Designing a minibinder against a Sulfurovum type 11 methyltransferase

This site on a type 11 methyltransferase from Sulfurovum mixes aromatic rings and prolines with polar side chains and exposed loop backbone. A binder has to cover the nonpolar patches while leaving the polar groups with partners or access to water. The starting design is a 72-residue minibinder that meets the site mainly through its first two helices. All structures and binding effects here are model predictions, not experimental findings.

Target sequence: MEKKNFFESVYENADHDDLSSIPWATLAPNVYLEKHLAMQGPVVGKKALVIGCGLGDDALILEKYGYEVEALDISPSAIALAKKRHSDSKVDFHVGDIYDMPSSSVGKYDFVYEGLTIQSLPPSDREKLVGIIVSLVAKEGELFVYAHAQDDTDNYGGPPWPLYADEFTLFEKEGLEQVYIEKETESKPVAPYKCCALYRK

Starting binder: MKIEDLLKDPEDREFMREYIREYAYYKADELNIEKIVEALAKFIKRKRGLKGISPEAREAIREFVREVLKEI

This is the structural model for those sequences.
């Protein structure tokens, strides 16, 4: 509830001509997602879900590789901007709360992209959300996670609360196999690191 | 002048704290304090219906940004 108000406020405060005030906006697809899709190659007849799609660039790269893409964000302002920026795409952008996904969405998606959403919850609340996300992944489907992360001995404050390294095991506890996990290689004396992981059901 | 003089609602001040932390986490290697100050000035202008921010108010915002960054 409170996180919806924060994200919506950031998007409302943004200038349509200058989106640089949105901290997480790169105006480009996530480079680790793009690298993964390039190695995978184009697909046919596959469905993808983008959770917390923001301005829509990750959804667009998935569409480019042949996925039938659904993209949700809890912020109405984010969805309006994504639709305006990507008016020629067939991506299904809609306002939605991941907690309210219909039962018909269980096992629906061959590829689920979770970028930067789990970190908006404190660690104590994450197991339920992880369970919901994993439930959306089709049999033999994949989950791609991108998040701020920290070592298990760190204590970076939040919100957002960077994921502890051992929290990436939550997806495995829900039955997924971790295919790989990669840490961004950079030094940030004040900030946590960024991490991407690929899981398979 | 303090940030509490500019924004009375604690929830608006919490928005500012969260925004600064988000910016710091995403932009640590290219942190630009003045861009943060600009965004927060715009937020304050919207919340209070102001057409501008005085130099004194802008400095109060900047000091608040510095304080929050030290807490990180």
């Amino acid at each position: 509830m409170e996180k919806k108000n924060f994200f919506e406020s950031v998007y409302e405060n943004a200038d349509h001509d200058d989106l640089s005030s949105i901290p997480w906006a790169t105006l480009a697809p996530n480079v680790y997602l793009e690298k993964h899709l390039a190695m995978q190659g184009p697909v046919v007849g596959k469905k993808a879900l983008v959770i917390g799609c923001g301005l829509g660039d990750d959804a667009l790269i998935l569409e480019k590789y042949g996925y039938e893409v659904e993209a949700l964000d809890i912020s109405p302002s984010a969805i309006a901007l994504a639709k305006k920026r990507h008016s020629d795409s067939k991506v299904d952008f809609h306002v939605g709360d991941i907690y309210d996904m219909p039962s018909s969405s269980v096992g629906k998606y061959d590829f689920v992209y979770e970028g930067l959403t789990i970190q908006s919850l404190p660690p104590s609340d994450r197991e339920k959300l992880v369970g919901i996300i994993v439930s959306l992944v089709a049999k033999e489907g994949e989950l791609f996670v991108y998040a701020h992360a920290q070592d298990d001995t760190d204590n970076y404050g939040g919100p957002p609360w960077p994921l502890y390294a051992d929290e990436f095991t939550l997806f495995e506890k829900e039955g997924l196999e971790q295919v790989y996990i990669e840490k961004e290689t950079e030094s940030k004396p004040v900030a946590p690191y960024k991490c991407c992981a690929l899981y398979r059901k | 002048m303090k940030i509490e003089d500019l924004l009375k609602d604690p929830e608006d001040r919490e928005f500012m704290r969260e925004y600064i932390r988000e910016y710091a986490y995403y932009k640590a290697d290219e942190l630009n304090i003045e861009k943060i100050v600009e965004a927060l000035a715009k937020f304050i202008k919207r919340k209070r219906g102001l057409k501008g921010i005085s130099p004194e108010a802008r400095e109060a915002i900047r000091e608040f940004v510095r304080e929050v960054l030290k807490e990180i």

1. Summary for F15Y: a neutral change in predicted binding. The binder's Phe15, in helix 1, rests against the target's Phe6, Ser9 and Val10, and tyrosine keeps the same neighbours. The added hydroxyl seems to be tolerated without contributing anything, so Phe15 stays.

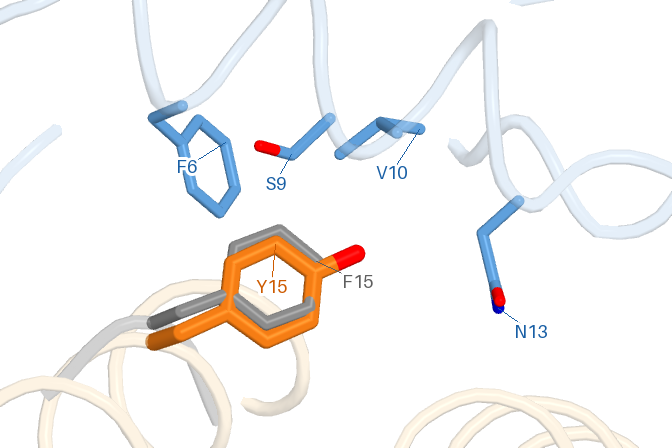
F15Y beside target Phe6, Ser9, Val10 and Asn13, with the old side chain gray, the new one orange and target residues blue. These views use one predicted model apiece and draw its polar contacts as dashes; a bond that most other predictions lack is treated as absent in the text.

2. For the F15I variant, predicted binding to the target deteriorates. Isoleucine only grazes the target's Asn5, Phe6 and Ser9. Elsewhere, binder Tyr26 loses its hydrogen bond to target Gln119, and binder Ile72 leaves target Val190. Taken with the tyrosine result, this suggests that the patch needs the reach and flat face of a ring. The edit is dropped.

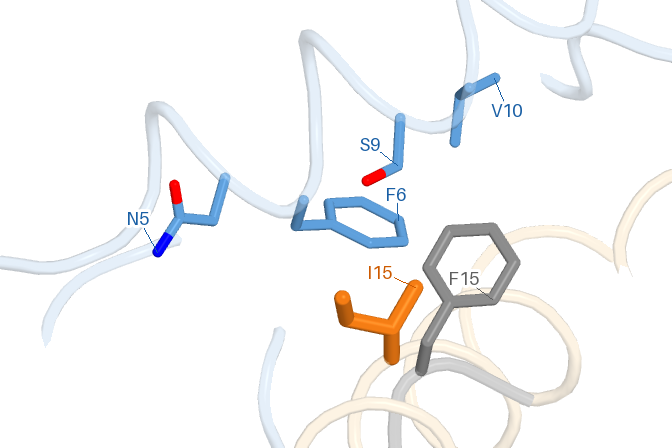
F15I with target Asn5, Phe6, Ser9 and Val10.

3. For the binder carrying I20V, the predicted association is on par with the best design so far. Neither side chain at this helix 1 position makes steady contact with the target, which probably explains why removing a methylene matters little. The adjacent Arg21 trades its hydrogen bond to the backbone of target Gly158 for bonds at Tyr156 and Gly157, with no net benefit. Ile20 stays.

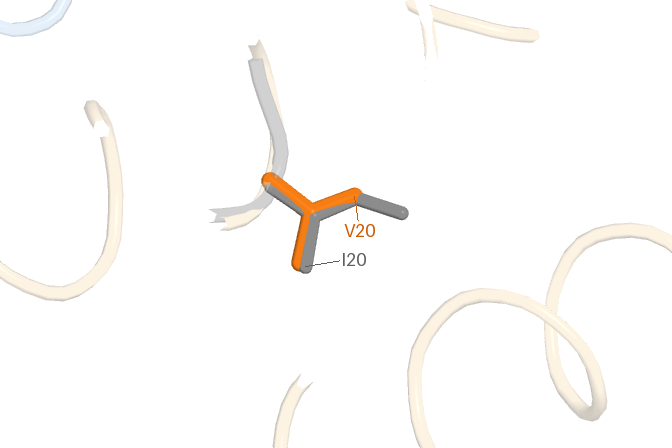
I20V, with no target residue close enough to be drawn.

4. The Y19H mutant is classed as affinity-reducing in the prediction. Tyr19, in binder helix 1, lies against the target's Val10 and Pro23 and hydrogen-bonds to the backbone of Ser21. With histidine, the model cannot place the binder reliably, so there are no new contacts to compare. The shorter, more polar ring may be unable to cover the nonpolar surface and reach the backbone at once. Tyr19 is retained.

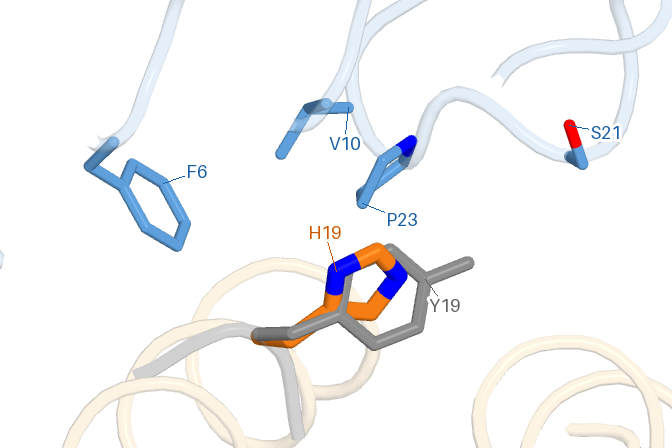
Y19H with target Phe6, Val10, Ser21 and Pro23.

5. Summary for A39R: a predicted setback. Ala39, in binder helix 2, hydrogen-bonds through its backbone to the target's Asn13. Arginine instead bonds to the side chain and backbone of target Ser20 and touches Ser21. Binder Arg46 gains a bond to Asn13, but binder Lys42 loses its hold on that residue. The long side chain may disturb the seating of helix 2 more than its new bonds repay. Ala39 stays.

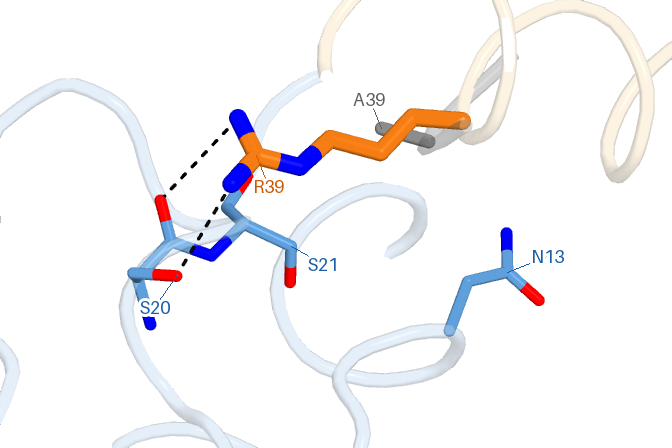
A39R with target Asn13, Ser20 and Ser21.

6. For the K42E variant, computed binding weakens. The binder's Lys42, in helix 2, lies along the target's Asn13 and hydrogen-bonds to its backbone, whereas glutamate finds no lasting partner. Binder Ala39 also lets go of Asn13, and binder Tyr19 of target Val10. A carboxylate cannot donate a hydrogen bond to a backbone carbonyl, and the nearby target Asp15 may repel it. The edit is discarded.

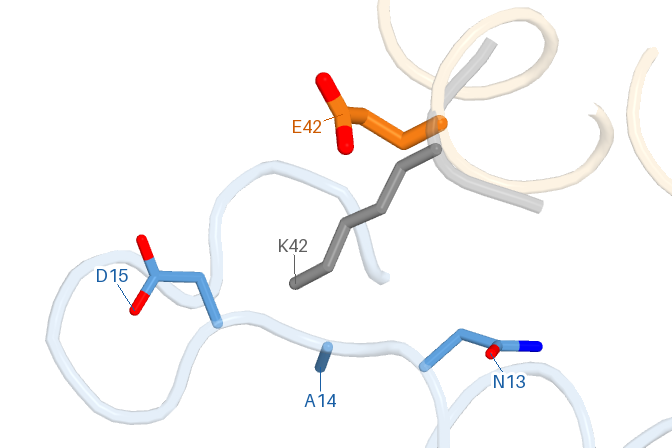
K42E with target Asn13, Ala14 and Asp15.

7. For the binder carrying E22N, the predicted association is favored over the best design so far. Glu22, in binder helix 1, sits among the target's Phe6, Pro23, Trp24 and Pro160. Asparagine touches the same residues, so the contacts alone do not explain the gain. A plausible reason is that a neutral amide costs less than a carboxylate to withdraw from water into these largely nonpolar surroundings. E22N is carried forward.

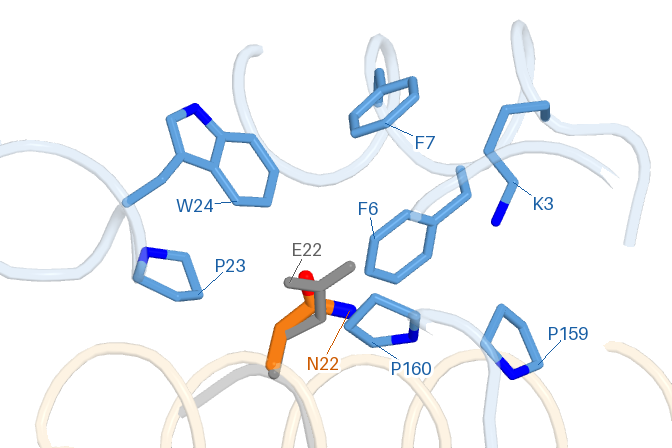
E22N with target residues including Phe6, Pro23, Trp24 and Pro160.

8. The Y26R mutant, built on E22N, is predicted to be affinity-reducing. The binder's Tyr26, in helix 1, contacts the target's Pro23, Trp24, Leu116 and His148 and hydrogen-bonds to Gln119 and, through its backbone, to Lys194. Arginine keeps only Pro23 and Trp24, and binder Asn22 slips away from target Phe6. A flexible, charged chain appears to fill this space less well than a rigid ring with a polar tip. Tyr26 stays.

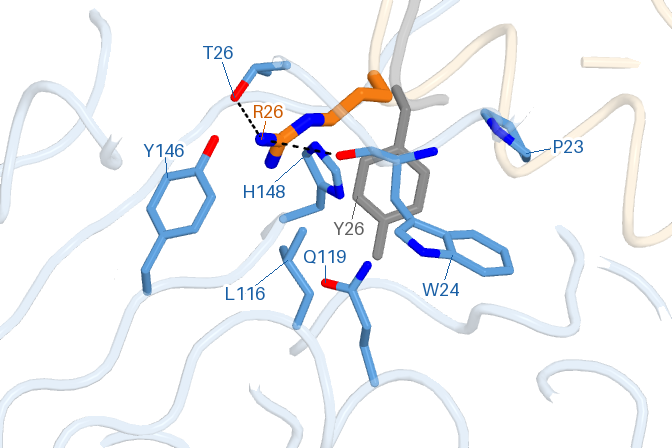
Y26R with target residues including Pro23, Trp24, Leu116, Gln119 and His148.

9. Summary for F43Y: no appreciable change in modelled binding. This helix 2 residue hydrogen-bonds to the target's Asn13 through its own backbone, which either side chain allows. The hydroxyl picks up no partner on the target, and Phe43 is kept.

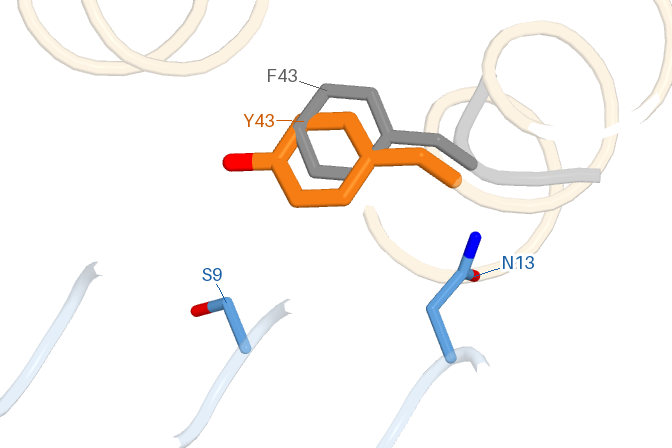
F43Y with target Ser9 and Asn13.

10. For the R21L variant, predicted binding persists essentially unchanged. Arg21, in binder helix 1, touches the target's Gly158 and Pro160 and hydrogen-bonds to the backbone of Pro159. Leucine keeps only the Gly158 contact, while binder Arg17 forms a bond to that glycine's backbone. Either Arg17 compensates or the original contacts are worth little. The edit is not adopted.

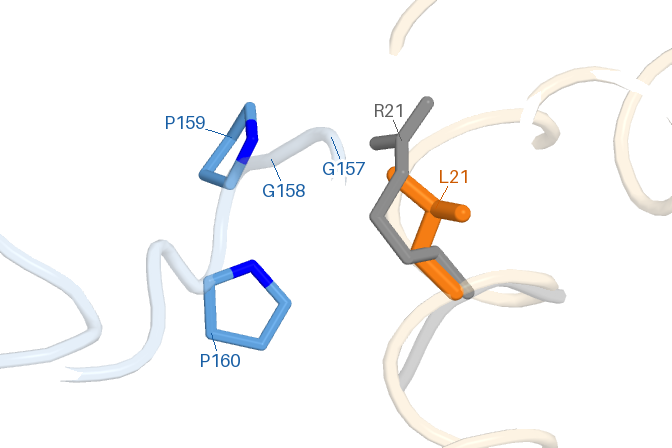
R21L with target Gly157, Gly158, Pro159 and Pro160.

11. For the binder carrying Y25V, the computed association is level with the best design so far. Tyr25, in binder helix 1, spreads across the target's His148, Tyr156, Pro160, Pro162 and Pro192, with hydrogen bonds from its backbone to His148 and from its side chain to the backbone of Gly157. Valine loses those bonds but still touches His148, Tyr156 and Pro160. Nonpolar cover of that smaller patch may be enough in this design. Tyr25 remains.

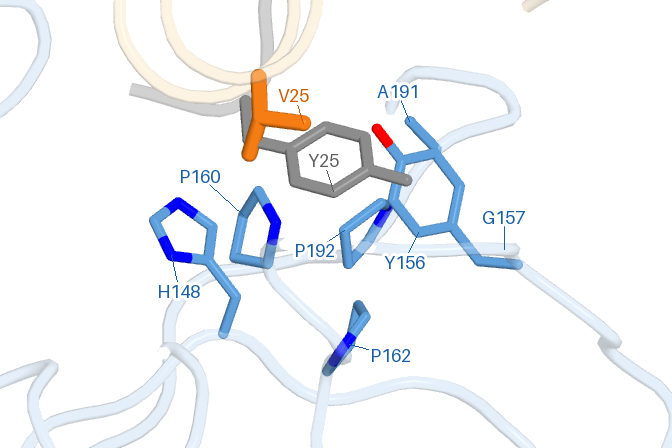
Y25V with target residues including His148, Tyr156, Pro160, Pro162 and Pro192.

12. The E18L mutant is classed as strongly affinity-enhancing in the prediction. Glu18, in binder helix 1, forms a salt bridge with the target's Lys3 and touches Phe6 and Pro159. Leucine contacts only Phe6, and the wider interface rearranges. Binder Arg21 leaves the target's Gly158–Pro160 loop, the side chain of binder Tyr25 bonds to target His148, binder Tyr26 reaches target Pro160, and binder Lys35 forms a salt bridge with target Asp18. Leucine probably suits the face of Phe6 better and lets the binder settle differently, while an exposed salt bridge is often cheap to lose. E18L joins E22N in the best design so far.

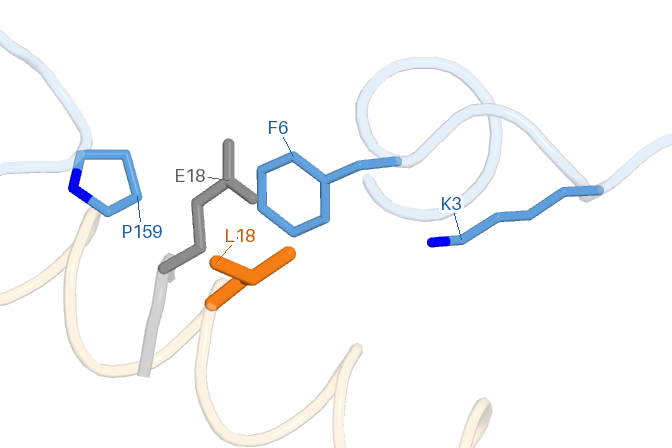
E18L with target Lys3, Phe6 and Pro159.

13. Summary for E14Y: a large predicted setback. The binder's Glu14, in helix 1, has no steady target partner, and tyrosine merely brushes the target's Pro159. Binder Arg21 returns to the loop around target Gly158, while binder Tyr25 loses target His148 and Tyr156. The bulky ring may tip the binder out of its previous seating. Glu14 stays.

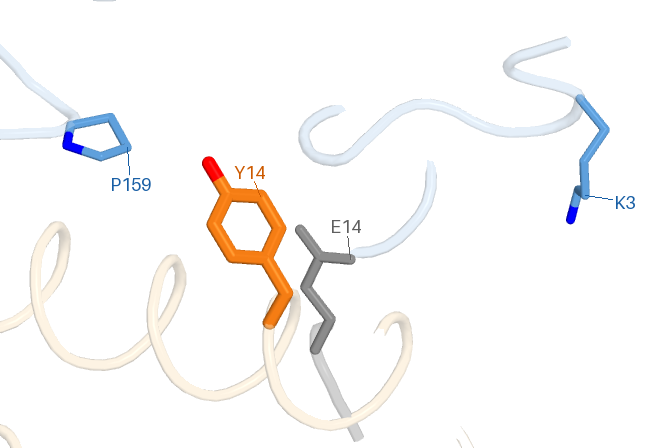
E14Y with target Lys3 and Pro159.

14. For the Y25T variant, modelled binding deteriorates. Threonine still touches the target's His148 and Pro160 but gives up the His148 hydrogen bond and the contacts with Tyr156, Pro162 and Pro192. Binder Tyr26 gains a bond to target Ser120, while binder Lys35 loses its salt bridge to target Asp18. Since the similarly sized valine is tolerated in trial 11, threonine's polarity may be the problem. However, valine was tried before E18L, and the ring may matter more now. Tyr25 is kept.

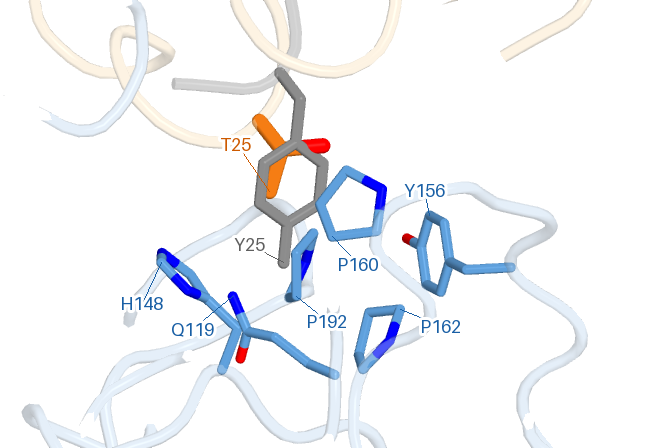
Y25T with target residues including His148, Tyr156, Pro160, Pro162 and Pro192.

15. For the binder carrying L18Y, the predicted association is strongly disfavored relative to the best design so far. Tyrosine keeps leucine's contact with the target's Phe6 and also reaches Pro159. Binder Arg21 again engages the target's Tyr156–Gly158 stretch, binder Tyr25 loses target His148, and binder Tyr26 loses target Pro160. Both glutamate and tyrosine touch Pro159 from this position and fare worse than leucine, suggesting that a compact side chain clear of that proline fits best. Leu18 stays.

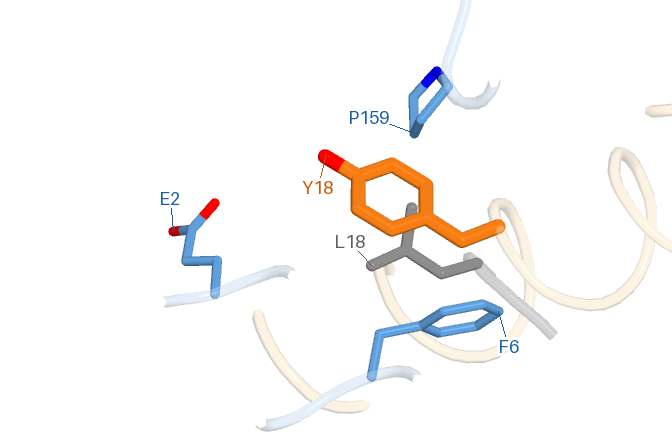
L18Y with target Glu2, Phe6 and Pro159.

The best design overall carries E22N and E18L. Its predicted binding is far better than that of the start, and its interface is modelled with confidence.

Final binder: MKIEDLLKDPEDREFMRLYIRNYAYYKADELNIEKIVEALAKFIKRKRGLKGISPEAREAIREFVREVLKEI

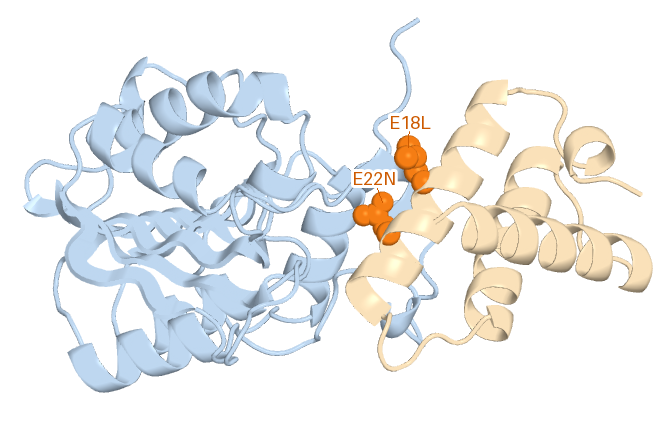
The final complex, with the target pale blue, the binder pale orange and the side chains that differ from the start as orange spheres.

The predictions favor a binder whose first helix covers the target's rings and prolines with uncharged side chains. Binder position 15 takes an aromatic ring against target Phe6, Ser9 and Val10. Position 18 prefers leucine beside Phe6, and position 22 prefers asparagine to glutamate among Phe6, Pro23, Trp24 and Pro160. Tyrosines at 19 and 26 combine contact with target Pro23 and hydrogen bonds to the Ser21 backbone and Gln119, respectively. Tyr25 covers target His148 and the neighbouring prolines, though valine suffices in an earlier design. On helix 2, the predictions favor a small residue at 39 and lysine at 42, both beside target Asn13.

They disfavor carboxylates at binder positions 18, 22 and 42, tyrosine at 14 or 18 near target Pro159, arginine at 26 or 39, and the smaller isoleucine at 15, histidine at 19 or threonine at 25. Positions 20, 21 and 43 tolerate the substitutions tried. Extra hydrogen bonds to the target's Tyr156–Pro159 loop bring no predicted gain in these trials, and the largest setbacks coincide with binder Tyr25 losing its contact with target His148.